Scientist: The target is a DUF218 domain-containing protein from Chloracidobacterium.

Its sequence: MVIVPGHAICLRPDAPDLTADDAWALQPYQRGEGGCYLEHIREGIRWAAEDGHRWLVFSGGYTHREHPTRSEAESYRQVAEAQGWWHCREVAARTLTETFARDSYENLRFGLWRFYDALGAWPAEVFVVGWAFKQQRFQWHAAALGWPAERFHYIGVNNPPDLAAAQAGESQALRDFLADPHGRQGRLSAKRHARNPFGRQPPAHWQSLLPH

The starting minibinder: MDREHLRTAIVYAERAAREIERTRNLQRAGQSYWGLAILLEFLAEHGVEPREARRLARIASRAFRRIISLRRAKRREARRYLRFLRKLERRLQ

Predicted complex (target, then binder):
Amino acid sequence: MVIVPGHAICLRPDAPDLTADDAWALQPYQRGEGGCYLEHIREGIRWAAEDGHRWLVFSGGYTHREHPTRSEAESYRQVAEAQGWWHCREVAARTLTETFARDSYENLRFGLWRFYDALGAWPAEVFVVGWAFKQQRFQWHAAALGWPAERFHYIGVNNPPDLAAAQAGESQALRDFLADPHGRQGRLSAKRHARNPFGRQPPAHWQSLLPH
Amino acid sequence: MDREHLRTAIVYAERAAREIERTRNLQRAGQSYWGLAILLEFLAEHGVEPREARRLARIASRAFRRIISLRRAKRREARRYLRFLRKLERRLQ
């Protein structure tokens, strides 16, 4: 399974310039990042295309109050359609959207559950394709879920234009998840609440830990 | 703190150190050292057995010395982390 974590909602998936800020529902710190998200989508598709048994999961919920009908995951799939899947159209039939995730931990947890519900089995291998600077955080999430390290692969595609600012925030986020692996308390819980303005709940069985 | 969580943090500290030693990409090495430093701070705060602490200190010292050799711009930062590791070793003994 290949997971592409969402970072923003694409408002105009068929826009002539998907690097333009107005193509995306961006927070101020995400200015200029749209082109990086486009590369995450392309690389996720490329990794899924390398093996005909690999499924692709776009993961990210309805995270923006101003956009009640758009999830990050569904908008990423719409970008893939508008780009003709970068000539890897066979991947479309092996692509799922996971629309409940509110943070990086839930991208992995709910991505795995979405795969299980669709296919009736856990994936043999997990590939997470996204920000290069987030590698240690995702490795920690896999460990917190009980996912074997040898079956987990992180593919760092790129970094944001302001890497120094991203690394400062990453240091705090990794410390928070080290102390609270499931993100149930403090700043992590507050961010989850803020990223779920519509009060959506995943299937109840997604609250279980993953395979042992 | 759960003993399993501390074991997991040790495993990922080792993986971060191995990535720093193996990579020829200076950007990837630089990213992995931030994760390693944070994992070592976490382990120092929660404590590890002295044998594990000595093993981690050796592994991390090699990784930070490789950062010094790979990037002149990162040399001062890497030396700060080597001093931090020496302090960490004394606290974990």

Colleague: All the structures and binding outcomes here come from computation, not measurement.

Scientist: How would you describe the impact of E19N on binding?

Colleague: Negative, the predictions say. E19, on the binder's first helix, hydrogen-bonds to the target's Q135. Asparagine is shorter and uncharged, so it may fail to make that bond, and the variant has no reliable placement on the target. The starting design remains our template.

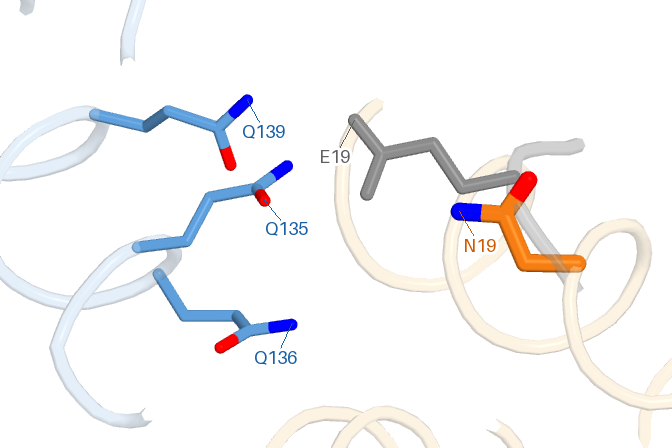
E19N near the target's Q135, Q136 and Q139, with the old side chain gray, the new one orange and target residues blue. The close-ups each come from a single predicted structure, whose polar contacts are dashed; some don't hold up in repeat predictions, and the text doesn't count them.

Scientist: Does the I38M variant outperform the template?

Colleague: No, it is predicted to underperform. I38, on the binder's second helix, rests against the target's S171, L174 and R175. With methionine, the binding geometry becomes uncertain. Both are hydrophobic, so isoleucine's compact, branched shape probably matters.

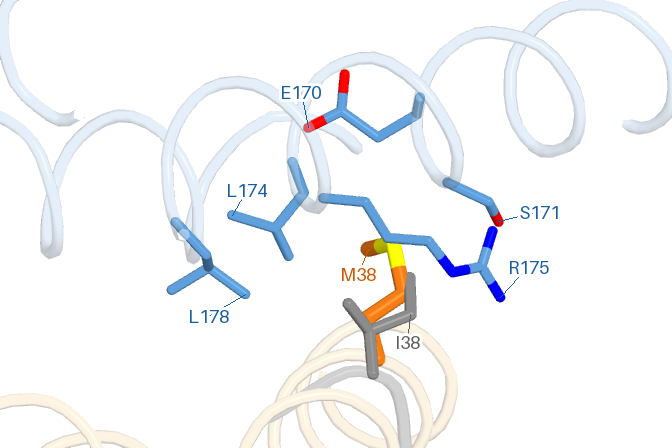
I38M laid onto the earlier design's pose, near the target's S171, L174 and R175.

Scientist: Suppose someone swapped in A9S. Would that be an upgrade?

Colleague: No, more of a wash in the predictions. The binder's A9 sits against the target's W140, which serine only grazes. Serine is nearly as small, which may be why it is tolerated. The template keeps alanine.

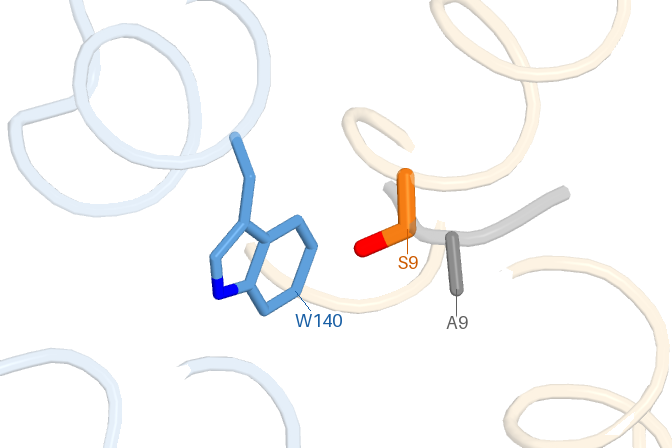
A9S beside the target's W140.

Scientist: What's the binding verdict on W34F?

Colleague: Favorable: stronger predicted binding. W34, on the binder's second helix, only brushes the target's Q167 and S171, whereas phenylalanine settles against both and E170. The smaller ring seems to fit this polar stretch of helix better. W34F joins the template.

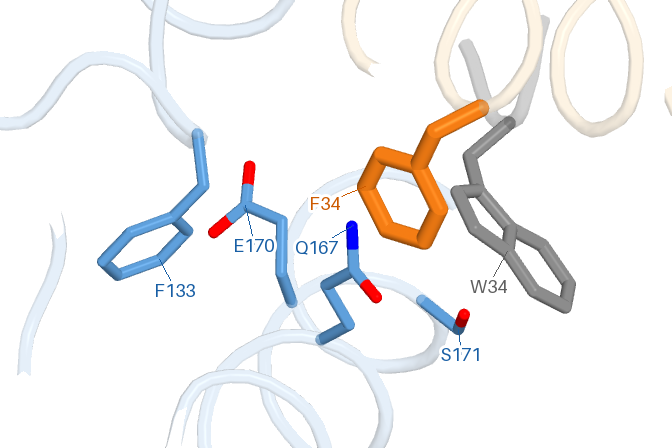
W34F with the target's F133, Q167, E170 and S171.

Scientist: How does F42Y affect binding?

Colleague: Negatively, most likely. The binder's F42 lies against the target's L178, and with tyrosine the model finds no convincing arrangement. The added hydroxyl may crowd this hydrophobic spot or be buried without a partner.

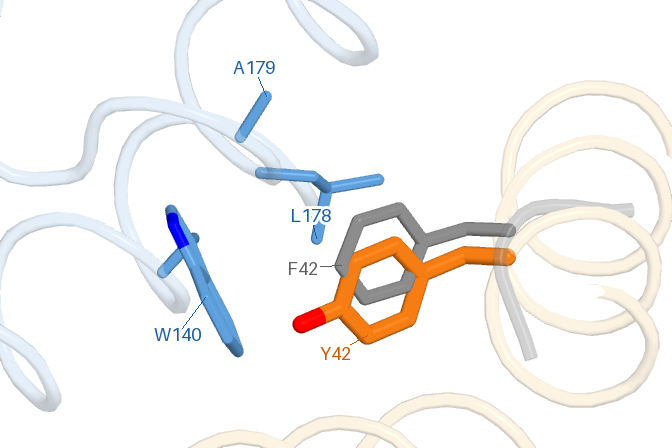
F42Y near the target's W140, L178 and A179.

Scientist: Does the H5I variant beat the template?

Colleague: Yes, it is predicted to. Early in the binder's first helix, H5 touches the target's W140 and P181, while isoleucine touches W140 and A143. The binder's Y12 gains contact with the target's A149, its R15 hydrogen-bonds to that residue's backbone, and its Q27 reaches the target's L163, though its Q31 loses a backbone hydrogen bond to the target's A132. The benefit may come from these wider adjustments as much as from isoleucine itself. H5I is carried forward.

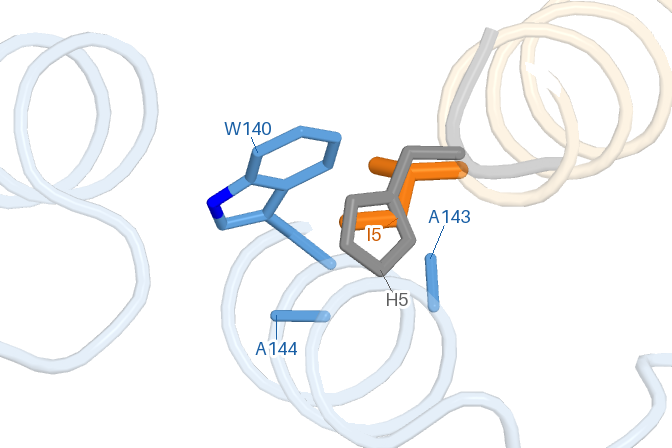
H5I, with the old binder laid onto the new pose, near the target's W140, A143 and A144.

Scientist: Would swapping in I38T be an upgrade?

Colleague: No, a large predicted downgrade. The template's I38 contacts the target's L174 and R175, but threonine holds only L174. The binder shifts, trading its contacts with the target's A149 for others along its first helix. Threonine is branched but smaller and polar, so together with methionine it suggests this site needs both shape and hydrophobic bulk.

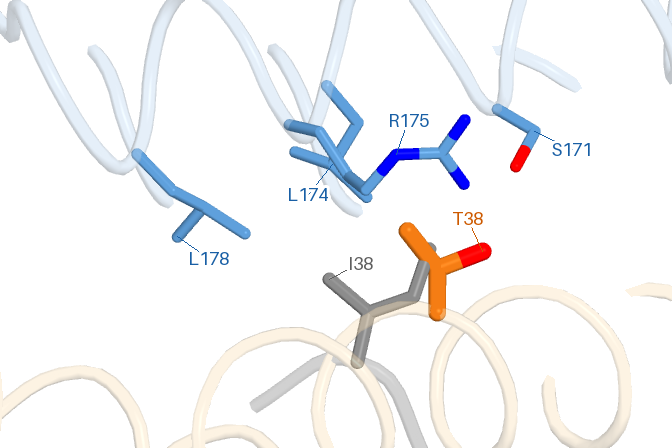
I38T with the target's S171, L174, R175 and L178.

Scientist: What's the verdict on A9R?

Colleague: Unfavorable: much weaker predicted binding. The template's A9 now just skims the target's W140, and arginine leaves no dependable docking position. A long, charged side chain probably cannot fit where alanine and serine do.

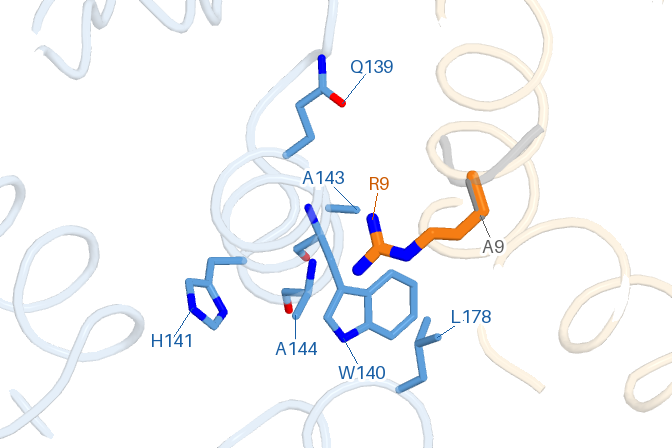
A9R laid onto the earlier design's pose, near the target's W140, A143 and L178.

Scientist: How would you describe the impact of Y12G?

Colleague: Strongly negative, by prediction. The binder's Y12 leans on the target's Q139 and A149, while glycine makes no lasting contact. The binder moves, picking up some contacts elsewhere, but its R15 lets go of the target's A149 and its Q27 leaves L163. Glycine removes the packing surface and may also destabilize the helix.

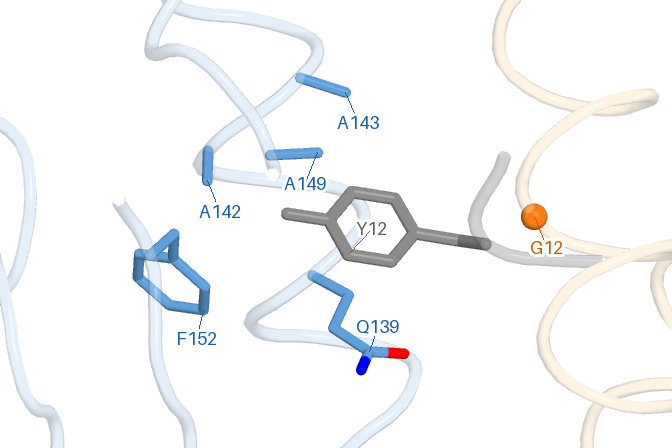
Y12G near the target's Q139, A143 and A149.

Scientist: Does the Q31M variant outperform the template?

Colleague: Yes, in the predictions it does. Glutamine and methionine at this position on the binder's second helix both meet the target's A132 and F133, so the contacts alone don't explain the gain. Plausibly, a nonpolar side chain of similar length suits those hydrophobic loop residues better. The template takes on Q31M.

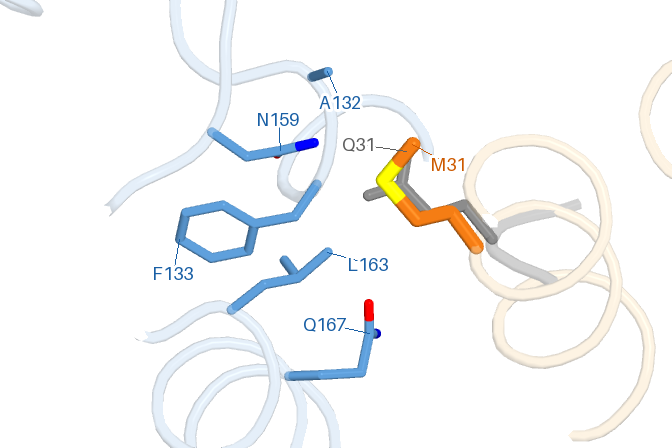
Q31M with the target's A132, F133 and L163.

Scientist: Suppose someone swapped in Y12I. Is that an upgrade?

Colleague: Yes, a predicted upgrade. Tyrosine contacts the target's Q139 and A149, whereas isoleucine nestles against Q136, Q139 and W140. The binder repositions: its I5, T8 and L39 gain the target's P181, W140 and L178, respectively, while contacts with A143 and the backbone bond to A149 go. Given the glycine result, this position seems to need hydrophobic bulk, and a compact form may seat the helix better against W140. Y12I enters the template.

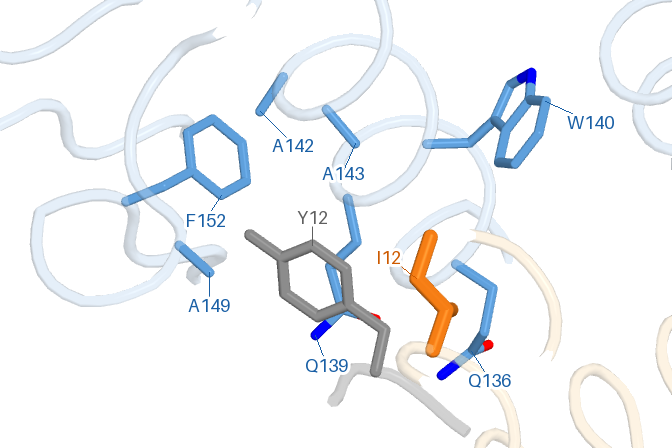
Y12I with the target's Q136, Q139, W140 and A149.

Scientist: What's the binding verdict on M31Q?

Colleague: Unfavorable: weaker computed binding. The binder's M31 covers the target's A132 and F133, but glutamine keeps only A132. This reversal supports a preference for nonpolar contact with F133, even after the binder has shifted. Methionine stays.

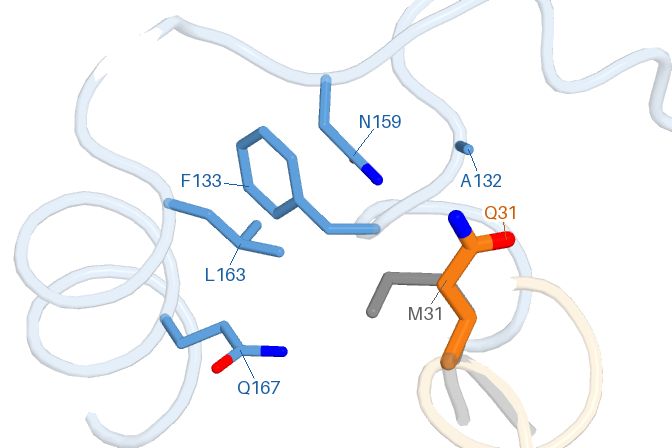
M31Q with the target's A132, F133 and L163.

Scientist: What impact does R28K have?

Colleague: Negligible, most likely. Neither arginine nor lysine at this position on the binder's second helix stays in touch with the target, and the positive charge is preserved. The binder's F42 loses contact with the target's A179, at no apparent cost. The template keeps arginine.

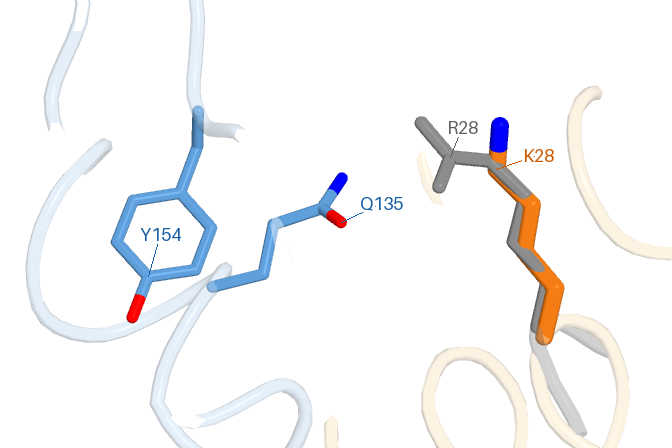
R28K with the target's Q135 and Y154.

Scientist: Does the I5H variant do better than the template?

Colleague: No, they are predicted to perform alike. Both side chains contact the target's W140 and P181. Isoleucine's earlier advantage therefore seems to depend on context, perhaps on how the binder sat before Y12I. The template is unchanged.

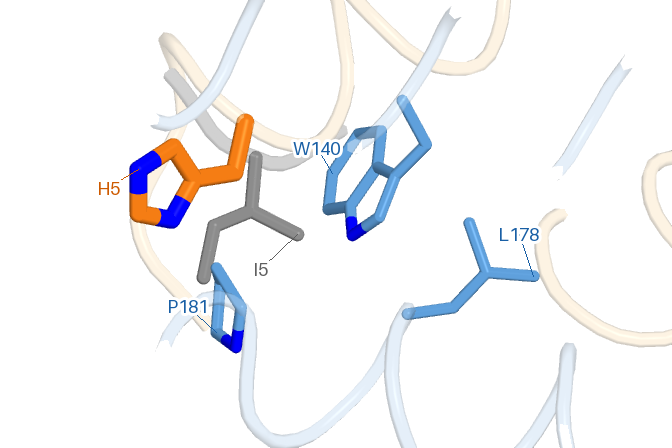
I5H with the target's W140, L178 and P181.

Scientist: Would I5V be an upgrade?

Colleague: No, the model makes it a wash. The shorter valine keeps the target's W140 but loses P181, and the binder's F42 slips off the target's A179. Those contacts look dispensable, while W140 is shared by every residue tried here. Isoleucine stays.

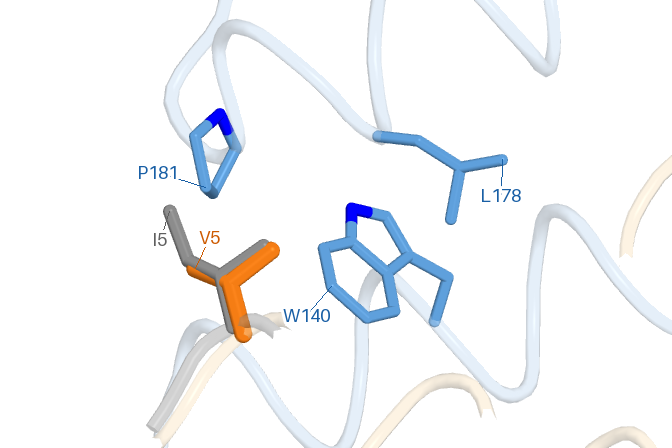
I5V with the target's W140, L178 and P181.

Scientist: And the verdict on A9E?

Colleague: Unfavorable: far weaker predicted binding. The binder's A9 lightly touches the target's W140 and L178, and with glutamate no trustworthy complex emerges. Since arginine also fares badly and serine is tolerated, the likely problem is bulk or charge of either sign in a tight hydrophobic space.

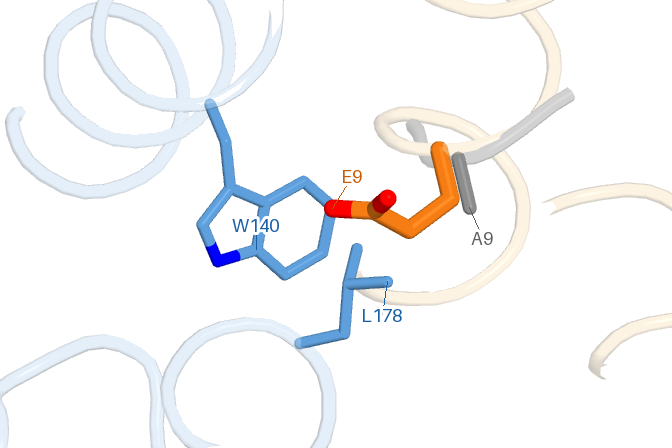
A9E laid onto the earlier design's pose, near the target's W140 and L178.

Scientist: Which design comes out best overall?

Colleague: The one carrying H5I+Y12I+Q31M+W34F. It is predicted to bind far better than the starting design, and its interface is modelled with confidence.

Its sequence: MDREILRTAIVIAERAAREIERTRNLQRAGMSYFGLAILLEFLAEHGVEPREARRLARIASRAFRRIISLRRAKRREARRYLRFLRKLERRLQ

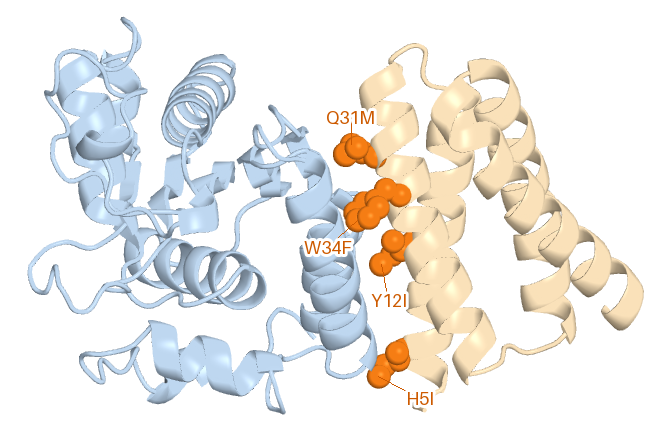
The final complex, with the target pale blue, the binder pale orange and side chains that differ from the start as orange spheres.

Scientist: So what does this target want from a binder?

Colleague: The predictions favor two helices presenting well-fitted, mostly hydrophobic side chains. On the binder's first helix, positions 5, 8 and 12 gather around the target's W140. Isoleucine does best of those tried at 12, position 5 accepts isoleucine, valine or histidine, and 9 should stay small.

On the second helix, they favor methionine at 31 against the target's A132 and F133, phenylalanine at 34 against Q167 and E170, isoleucine at 38 against S171 and L174, and phenylalanine at 42 against L178. The binder's L39 adds packing on the target's Q136 and L178, and its E41 and E45 form salt bridges with the target's R175, though no variant tests those positions.

In the binder, the predictions argue against large charged residues at 9, glycine at 12, asparagine in place of glutamate at 19, glutamine at 31, methionine or threonine at 38, and tyrosine at 42.